# Changing an antibody Fv against the chaperone modulator CbpM

Target, CbpM from Flavobacteriaceae: MTTSYNIKVSTFCNSHGIATSLLDSLVEYELVHIEVIESEPYLAQEELPKVEKLIRLHQDMGINPEGIQAIDHLLNRVIDLQKEVHNLKSRLNRYDS

Starting heavy and light chains, each numbered sequentially: VH: EVKLVESGEGLVKPGGSLKLSCAASGFTFLVASMSWVRQTPEKRLDWVAYILPLSGTGYYADTVKGRFTISRDNARNTLYLQMSSLKSEDTAMYYCTRIRLLKNNIVFDVWGTGTTVTVSS VL: DIVMTQSQKFMSTSVGDRVSVTCKASQNIGSALAWYQQKSGQSPKVVIYSASNRASGVPDRFTGSGSGTDFTLTISNVQSEDLAEYFCHQRNGHIHTFGGGTKLEIK

Folding the sequences together gives this model.
């Protein structure tokens, strides 16, 4: 049995000094996923880096959840374009060989 | 099957109070944003309030702010609307709804059958 | 608050016709616009989301278009079961608003 690496939502929000309602908004916009274990909400460990980044956009830059959604969408577009550039460069290297 | 069933219908006088309930089933209520939407006798749809699942924070239409309180009991999968200082313009069919994001649009993707509130002297 | 205006309160049409329901937002809302159908005695249900995407189970004859402030729900080849009232809806911040509704009548 693999050990689940989850943190309770309440613990996460307390440790970061954020209102739980901010995390609620991120969940509503499907930027963060919550697992329910024994009727309690948890964040998966693998989501923590993303969640922490999104929280910093709010805390440090004052960006509201709607703006965070737009930023996340744009970042995913950039990542997709970077992958396409890498793929195209690989295809070009095949012709140079 | 996703299902929402409202209850608490009533006839009340202006200034009165009434509490509506909504029983939810077929989805994970604990992580769902929930809302009340009402339909007036003229068939106009008015959003009333919605509530976030983790914090329980409620947001209200200006027309009901200070008079209505939305709440939830996650252990019982139940949404509530406590109505106070009722006015004749609060007369409507009240629907319990679930909020979802579909693509980039926040929508009411599930609606209950509705419960009637009548405010008259 | 963003006011949603549906200028046509009633529309009359015949089976097989094409009809368009319009909705205007008082501010630019991009494509974040939903359409709901409500048949007599029933609760509303979403038929179009994000201006142009059909909800599950909605026939291809329903199409949504528009962006910014002007939106249209078009029903091609109208069927008798399309007799309903149609509402547009948006959320900006924490505030939801609906259009006044357009009742489609089938002759």
């Amino acid at each position: 049995m693999t050990t689940s690496y989850n943190i309770k939502v309440s613990t996460f929000c307390n440790s970061h000094g954020i209102a739980t309602s901010l995390l609620d908004s991120l969940v509503e916009y499907e930027l963060v996923h919550i697992e329910v274990i024994e009727s309690e909400p948890y964040l998966a460990q693998e989501e923590l880096p993303k969640v922490e980044k999104l929280i910093r956009l709010h805390q440090d830059m004052g960006i509201n959840p709607e703006g965070i959604q737009a930023i996340d969408h744009l970042l995913n577009r950039v990542i997709d374009l970077q992958k396409e550039v890498h793929n195209l460069k690989s295809r070009l290297n095949r012709y140079d060989s | 099957e996703v299902k929402l069933v409202e209850s608490g219908e009533g006839l009340v006088k202006p200034g009165g109070s009434l509490k509506l309930s909504c029983a939810a089933s077929g989805f994970t209520f604990l992580v769902a944003s929930m809302s009340w939407v009402r339909q007036t006798p003229e068939k106009r749809l008015d959003w009333v309030a919605y509530i976030l699942p983790l914090s329980g924070t409620g947001y209200y239409a200006d027309t009901v702010k200070g008079r209505f309180t939305i709440s939830r009991d996650n252990a019982r999968n139940t949404l509530y609307l406590q109505m106070s200082s009722l006015k004749s313009e609060d007369t409507a069919m009240y629907y319990c709804t679930r909020i979802r994001l579909l693509k980039n649009n926040i929508v009411f993707d599930v609606w209950g059958t509705g419960t009637t509130v009548t405010v008259s002297s | 608050d963003i006011v949603m205006t549906q200028s046509q309160k009633f529309m009359s049409t015949s089976v097989g016709d094409r009809v368009s329901v319009t909705c205007k937002a008082s501010q630019n809302i991009g494509s974040a616009l939903a359409w709901y159908q409500q048949k007599s005695g029933q609760s509303p249900k979403v038929v179009i989301y994000s201006a142009s995407n059909r909800a599950s189970g909605v026939p291809d004859r329903f199409t949504g278009s528009g962006s910014g402030t002007d939106f249209t729900l078009t029903i091609s080849n109208v069927q008798s079961e399309d007799l309903a009232e149609y509402f547009c809806h948006q959320r900006n911040g924490h505030i939801h608003t609906f259009g006044g509704g357009t009742k489609l009548e089938i002759k």

All structures and outcomes here are computed, not measured, and real binding may differ.

## Heavy G56S

Can you tell me whether heavy G56S improves or worsens predicted binding relative to the template, meaning the best design so far?

Prediction: Neither; it looks neutral. Position 56 in CDR-H2 only grazes target Asp24, whether it holds glycine or serine, so the added hydroxyl gains no partner. Elsewhere, heavy Thr28 loses contact with target Val36. The starting design remains the template.

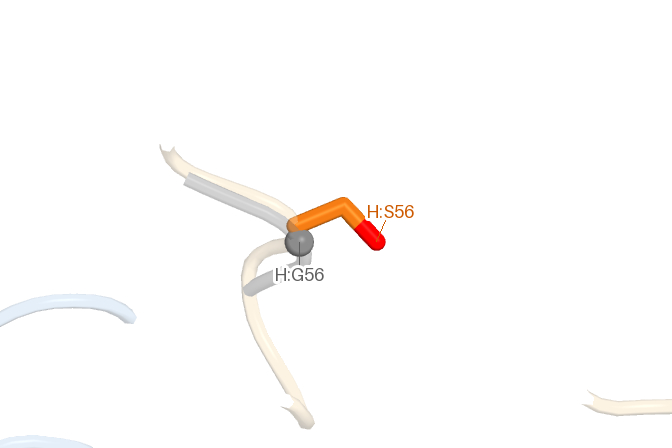
Heavy G56S, with the old side chain in gray and the new in orange; target residues are blue in close-ups, but none is near enough to appear here. Only one of the repeated predictions is pictured each time, with dashes for its possible hydrogen bonds; a bond that most other predictions lack is treated as absent in the text.

## Heavy I99V

Is heavy I99V expected to enhance or reduce affinity?

Prediction: Expected to enhance it. Both isoleucine and valine at this CDR-H3 position make only glancing contact with target Glu28, but heavy Tyr50 now forms a hydrogen bond to that glutamate. The smaller side chain may help indirectly, by letting its neighbors settle around the carboxylate. This variant becomes the template.

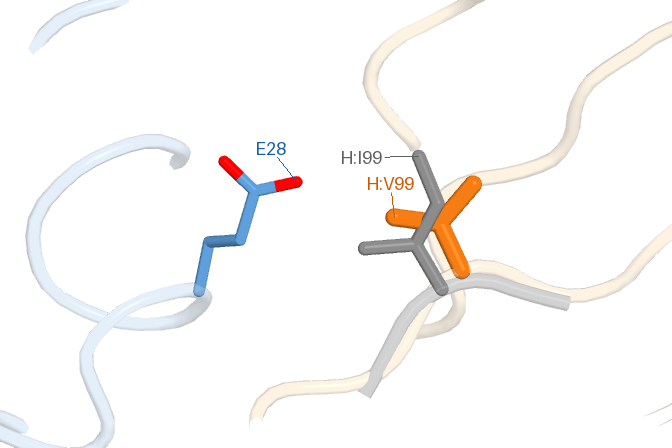
Heavy I99V beside target Glu28.

## Heavy L101I

Claim: the heavy L101I variant is a better predicted binder than the template. Agree or disagree?

Prediction: Disagree; it binds far worse in the model. Heavy Leu101, in CDR-H3, rests against target Tyr29 and Glu30, whereas the variant has no reliable docking position. Isoleucine is just as hydrophobic but branches closer to the backbone, which may not suit the local shape. The change is dropped.

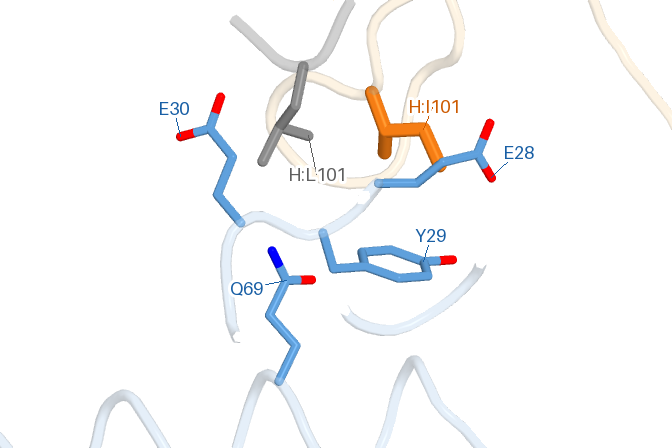
Heavy L101I with target Glu28, Tyr29, Glu30 and Gln69.

## Heavy S55W

Is heavy S55W likely to harm predicted binding?

Prediction: Yes, likely harmful. Heavy Ser55, in CDR-H2, touches target Thr20 and Ser21 and makes both side-chain and backbone hydrogen bonds with target Asp24. Tryptophan keeps Thr20 and the backbone bond and reaches target Val9, but gives up Ser21 and the side-chain bond.

Heavy Leu52 and Pro53 gain some packing, while heavy Leu54 loses its backbone bond to Asp24 and heavy Leu30 leaves target Ser39 and Glu40. The extra bulk apparently cannot make up for the lost hydrogen bonds. Serine stays.

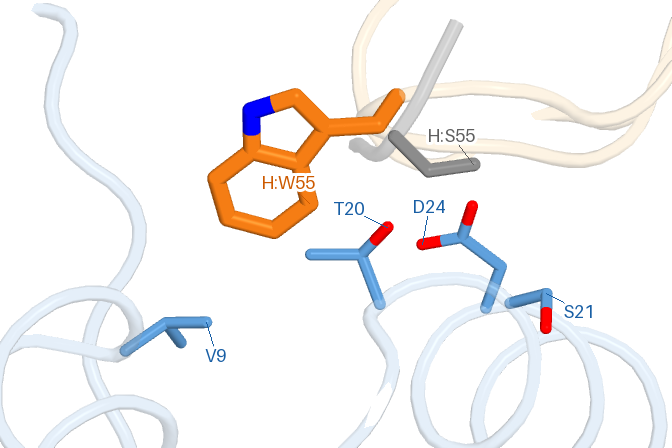
Heavy S55W with target Val9, Thr20, Ser21 and Asp24.

## Light R91S

Relative to the template, is light R91S predicted to bind more tightly or more loosely?

Prediction: Much more loosely. Light Arg91, in CDR-L3, forms a salt bridge with target Glu28 and a hydrogen bond with target Tyr29. Serine has neither the reach nor the positive charge, which probably explains why no convincing complex emerges. The template is unchanged.

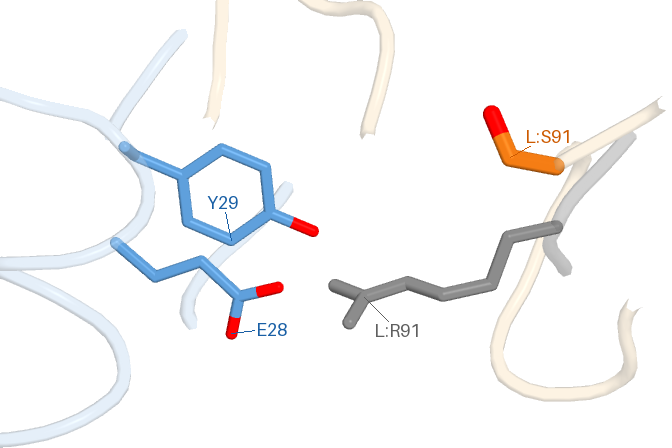
Light R91S with target Glu28 and Tyr29.

## Heavy P53H

Can you tell me whether heavy P53H improves or worsens predicted binding?

Prediction: It worsens it greatly. Heavy Pro53 sits against target Asp24 in CDR-H2, and with histidine the model cannot place the antibody with confidence. Proline restricts the backbone, so it may hold the loop in shape for its neighbors' hydrogen bonds. The change is not kept.

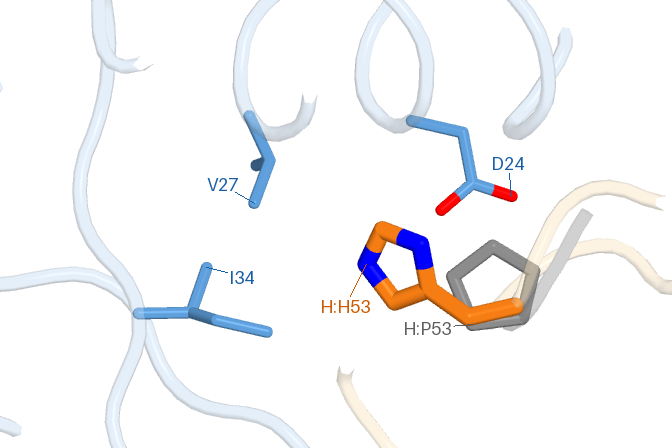
Heavy P53H with target Asp24, Val27 and Ile34.

## Heavy L52K

Is heavy L52K expected to enhance or reduce affinity?

Prediction: Expected to reduce it sharply. Heavy Leu52, also in CDR-H2, lies against target Asp24, and the lysine variant finds no dependable fit. A positive charge might seem to suit this acidic helix, but partly burying one is costly unless it pairs precisely. Leucine is retained.

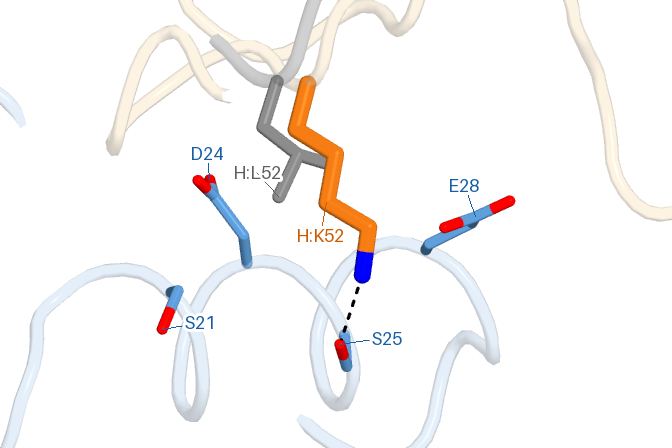
Heavy L52K with target Ser21, Asp24, Ser25 and Glu28.

## Heavy T28W

Claim: the heavy T28W variant is a better predicted binder than the template. Agree or disagree?

Prediction: Disagree; modelled binding is far worse. Heavy Thr28, in CDR-H1, contacts Val36 on a target strand. With tryptophan, the position of the whole antibody becomes uncertain, perhaps because the large ring has no room there. The template stands.

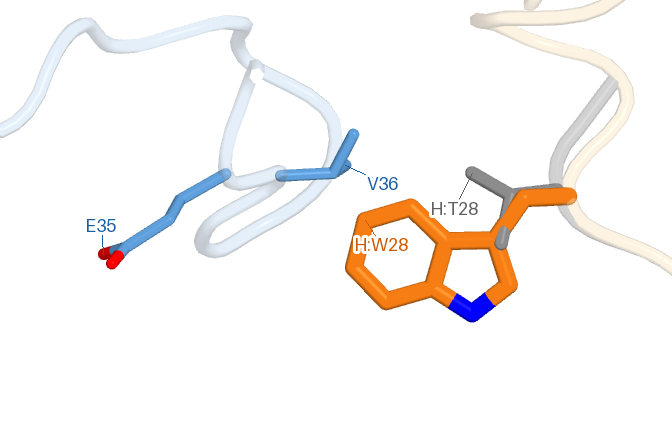
Heavy T28W laid onto the template's pose, with target Glu35 and Val36.

## Heavy L54Y and heavy N104D

Are heavy L54Y and heavy N104D together likely to harm predicted binding?

Prediction: Yes, likely very harmful. In the template, heavy Leu54 of CDR-H2 nestles against target Val9, Asp24 and Pro41, with a backbone hydrogen bond to Asp24. Heavy Asn104 of CDR-H3 has no stable contact. The variant yields no trustworthy complex. Tyrosine may crowd the leucine's site, or aspartate may be repelled by the acidic surface; the two effects cannot be separated. Neither change is kept.

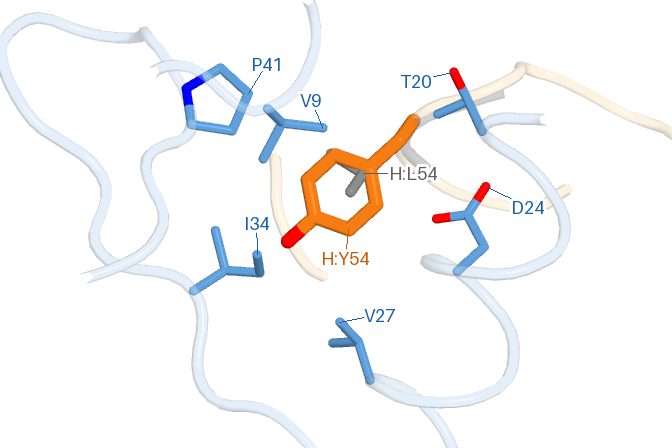
Heavy L54Y laid onto the template's pose, with target residues including Val9, Asp24, Ile34 and Pro41.

## Heavy P53V and light R91D

Is the variant with heavy P53V and light R91D predicted to bind more tightly or more loosely than the template?

Prediction: Far more loosely. No reliable arrangement replaces the proline's packing on target Asp24 or the arginine's bonds to target Glu28 and Tyr29. Aspartate would face Glu28 with a like charge, and valine may loosen CDR-H2, though neither can be blamed alone. Both are discarded.

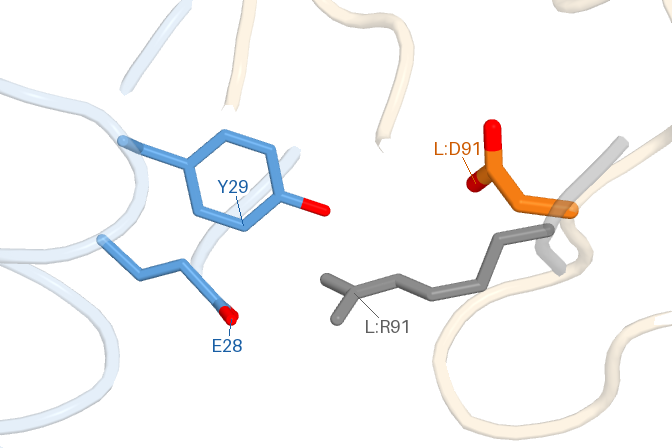
Light R91D laid onto the template's pose, with target Glu28 and Tyr29.

## Light R91Q

Can you tell me whether light R91Q improves or worsens predicted binding?

Prediction: It worsens it severely. Glutamine is longer than serine and can donate hydrogen bonds, yet the antibody again fails to dock convincingly. Every replacement so far removes the positive charge, which suggests that the salt bridge to target Glu28 matters more than polarity alone. Arginine stays.

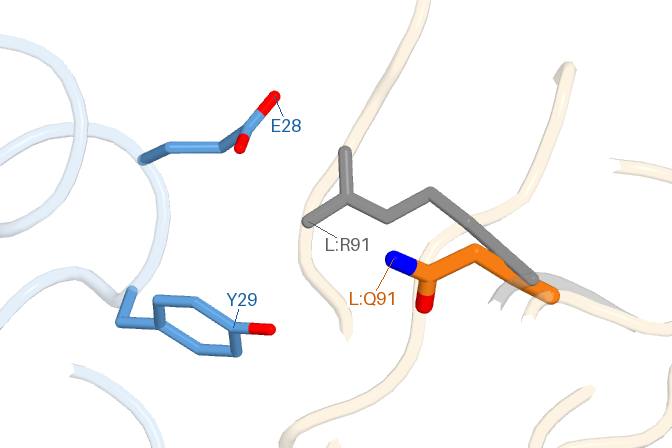
Light R91Q laid onto the template's pose, with target Glu28 and Tyr29.

## Heavy L52F and light H96N

Are heavy L52F and light H96N together expected to enhance or reduce affinity?

Prediction: Expected to enhance it greatly. Where heavy Leu52 meets only target Asp24, phenylalanine spreads across target Ser21, Asp24 and Ser25, and heavy Leu54 gains contact with target Leu23. Light position 96, in CDR-L3, has no lasting contact before or after.

A flat, uncharged ring covering more of the helix is a plausible explanation, and it fits the poor result with lysine. Still, neither change is tested alone, so the asparagine may contribute. This variant, which also carries heavy I99V, becomes the template.

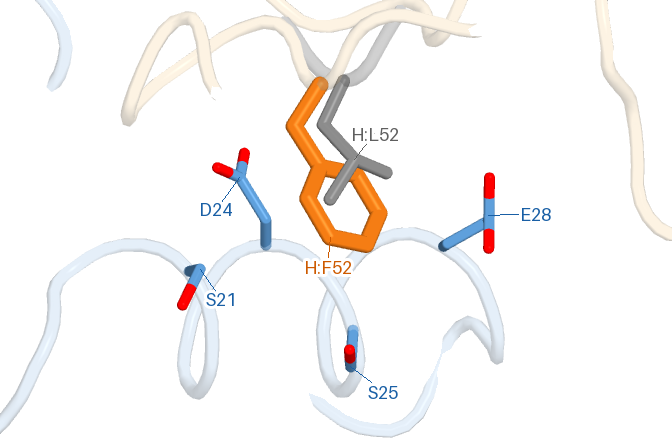
Heavy L52F with target Ser21, Asp24, Ser25 and Glu28.

## Light I95T

Claim: the light I95T variant is a better predicted binder than the template. Agree or disagree?

Prediction: Disagree; it is about equal. Neither isoleucine nor threonine at this CDR-L3 position engages the target consistently, so the added polarity probably has little to act on. The template keeps isoleucine.

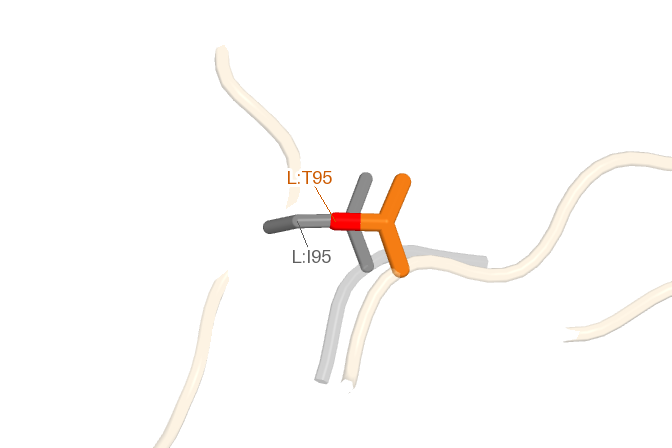
Heavy-chain partner aside, light I95T is shown with no target residue near enough to draw.

## Heavy T28S

Is heavy T28S likely to harm predicted binding?

Prediction: No, likely neutral. Removing threonine's methyl group reduces its packing on target Val36 to a light touch. Taken with the tryptophan result, this suggests that the contact adds little but that space here is limited. The change is not adopted.

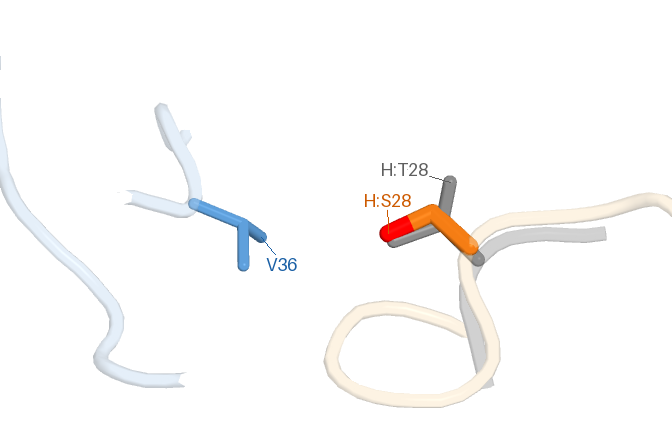
Heavy T28S beside target Val36.

## Heavy P53M

Relative to the template, is heavy P53M predicted to bind more tightly or more loosely?

Prediction: More loosely. In place of proline's packing on target Asp24, methionine makes a backbone hydrogen bond to that residue and reaches target Val27 and Glu28. However, heavy Phe52 loses contact with target Ser25. As with histidine, giving up proline's rigidity may cost more than a larger side chain can return. Proline stays.

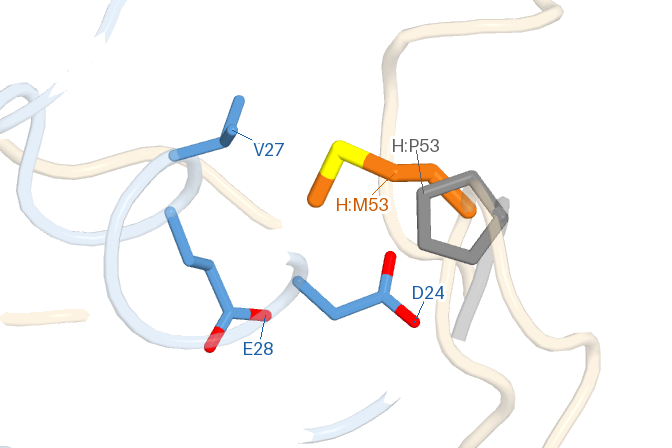
Heavy P53M with target Asp24, Val27 and Glu28.

## Heavy F52Y and heavy L101F

Can you tell me whether heavy F52Y with heavy L101F improves or worsens predicted binding?

Prediction: Neither; the pair looks neutral. Heavy Tyr52 covers target Ser21, Asp24 and Ser25 just as phenylalanine does. Heavy Phe101 keeps leucine's contact with target Tyr29 and trades target Glu30 for Gln69. Unlike isoleucine, phenylalanine does not branch next to the backbone, which may be why it is accommodated. The two changes could also offset each other, and neither is carried forward.

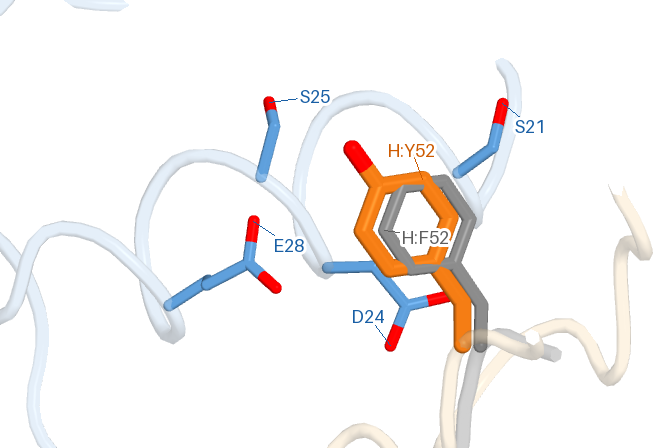
Heavy F52Y with target Ser21, Asp24, Ser25 and Glu28.

## Heavy I106A

Is heavy I106A expected to enhance or reduce affinity?

Prediction: Expected to reduce it. Heavy Ile106, in CDR-H3, leans on target Glu28 and Tyr29, while alanine holds no steady contact. Heavy Phe52 also loses target Ser25 and heavy Leu101 loses target Glu30, although heavy Leu30 gains target Pro41. Isoleucine's bulk seems to fill this part of the interface and support the packing around it, and it is retained.

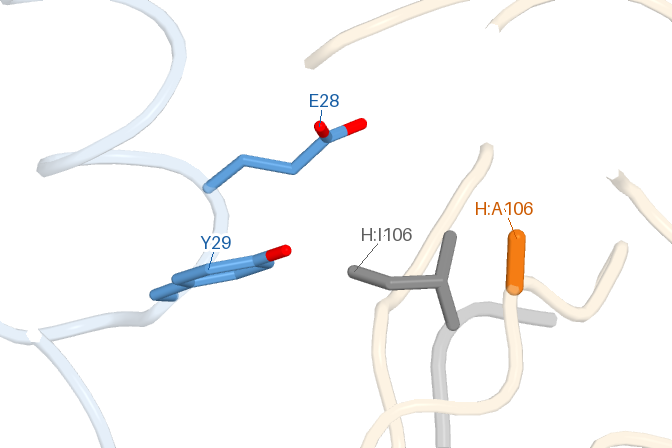
Heavy I106A with target Glu28 and Tyr29.

## The resulting design

The best design carries heavy I99V, heavy L52F and light H96N. It is predicted to bind far better than the starting design, with moderate confidence in the modelled interface.

Its sequences are: VH: EVKLVESGEGLVKPGGSLKLSCAASGFTFLVASMSWVRQTPEKRLDWVAYIFPLSGTGYYADTVKGRFTISRDNARNTLYLQMSSLKSEDTAMYYCTRVRLLKNNIVFDVWGTGTTVTVSS VL: DIVMTQSQKFMSTSVGDRVSVTCKASQNIGSALAWYQQKSGQSPKVVIYSASNRASGVPDRFTGSGSGTDFTLTISNVQSEDLAEYFCHQRNGHINTFGGGTKLEIK

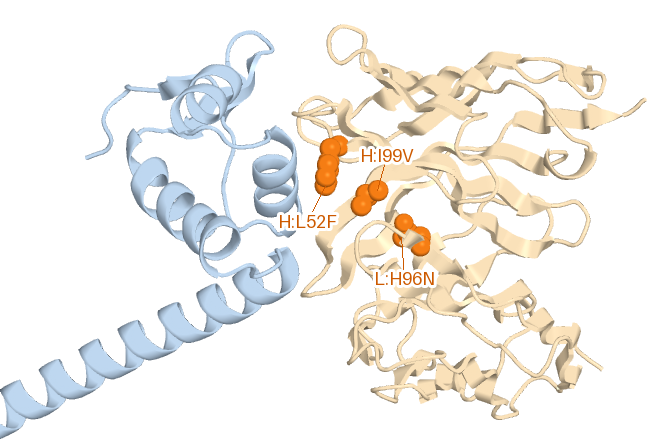
The final complex, with the target in pale blue, the antibody in pale orange and the changed side chains as orange spheres.

## What this target wants from a binder

The predictions favor a binder built around two acidic residues on one target helix, Asp24 and Glu28. Target Glu28 takes a salt bridge from light Arg91 and hydrogen bonds from heavy Ser33 and Tyr50, with the Tyr50 bond appearing once heavy position 99 is valine. Target Asp24 is held by CDR-H2, where the favored pattern is an aromatic ring at 52, proline at 53, leucine at 54 and a small hydrogen-bonding serine at 55. The evidence for positions 52 and 54 comes partly or wholly from paired changes.

Beside this core, the predictions favor substantial hydrophobic side chains against target Tyr29, supplied by heavy Leu101 and Ile106. Heavy Leu30 and Val31 add packing along target Ile34 to Glu40, though neither is varied here. Heavy positions 28 and 56 and light position 95 tolerate the modest changes tried.

The predictions argue against removing the charge at light 91 or replacing heavy Pro53. On the heavy chain they also disfavor lysine at 52, tryptophan at 28 or 55, isoleucine at 101 and alanine at 106.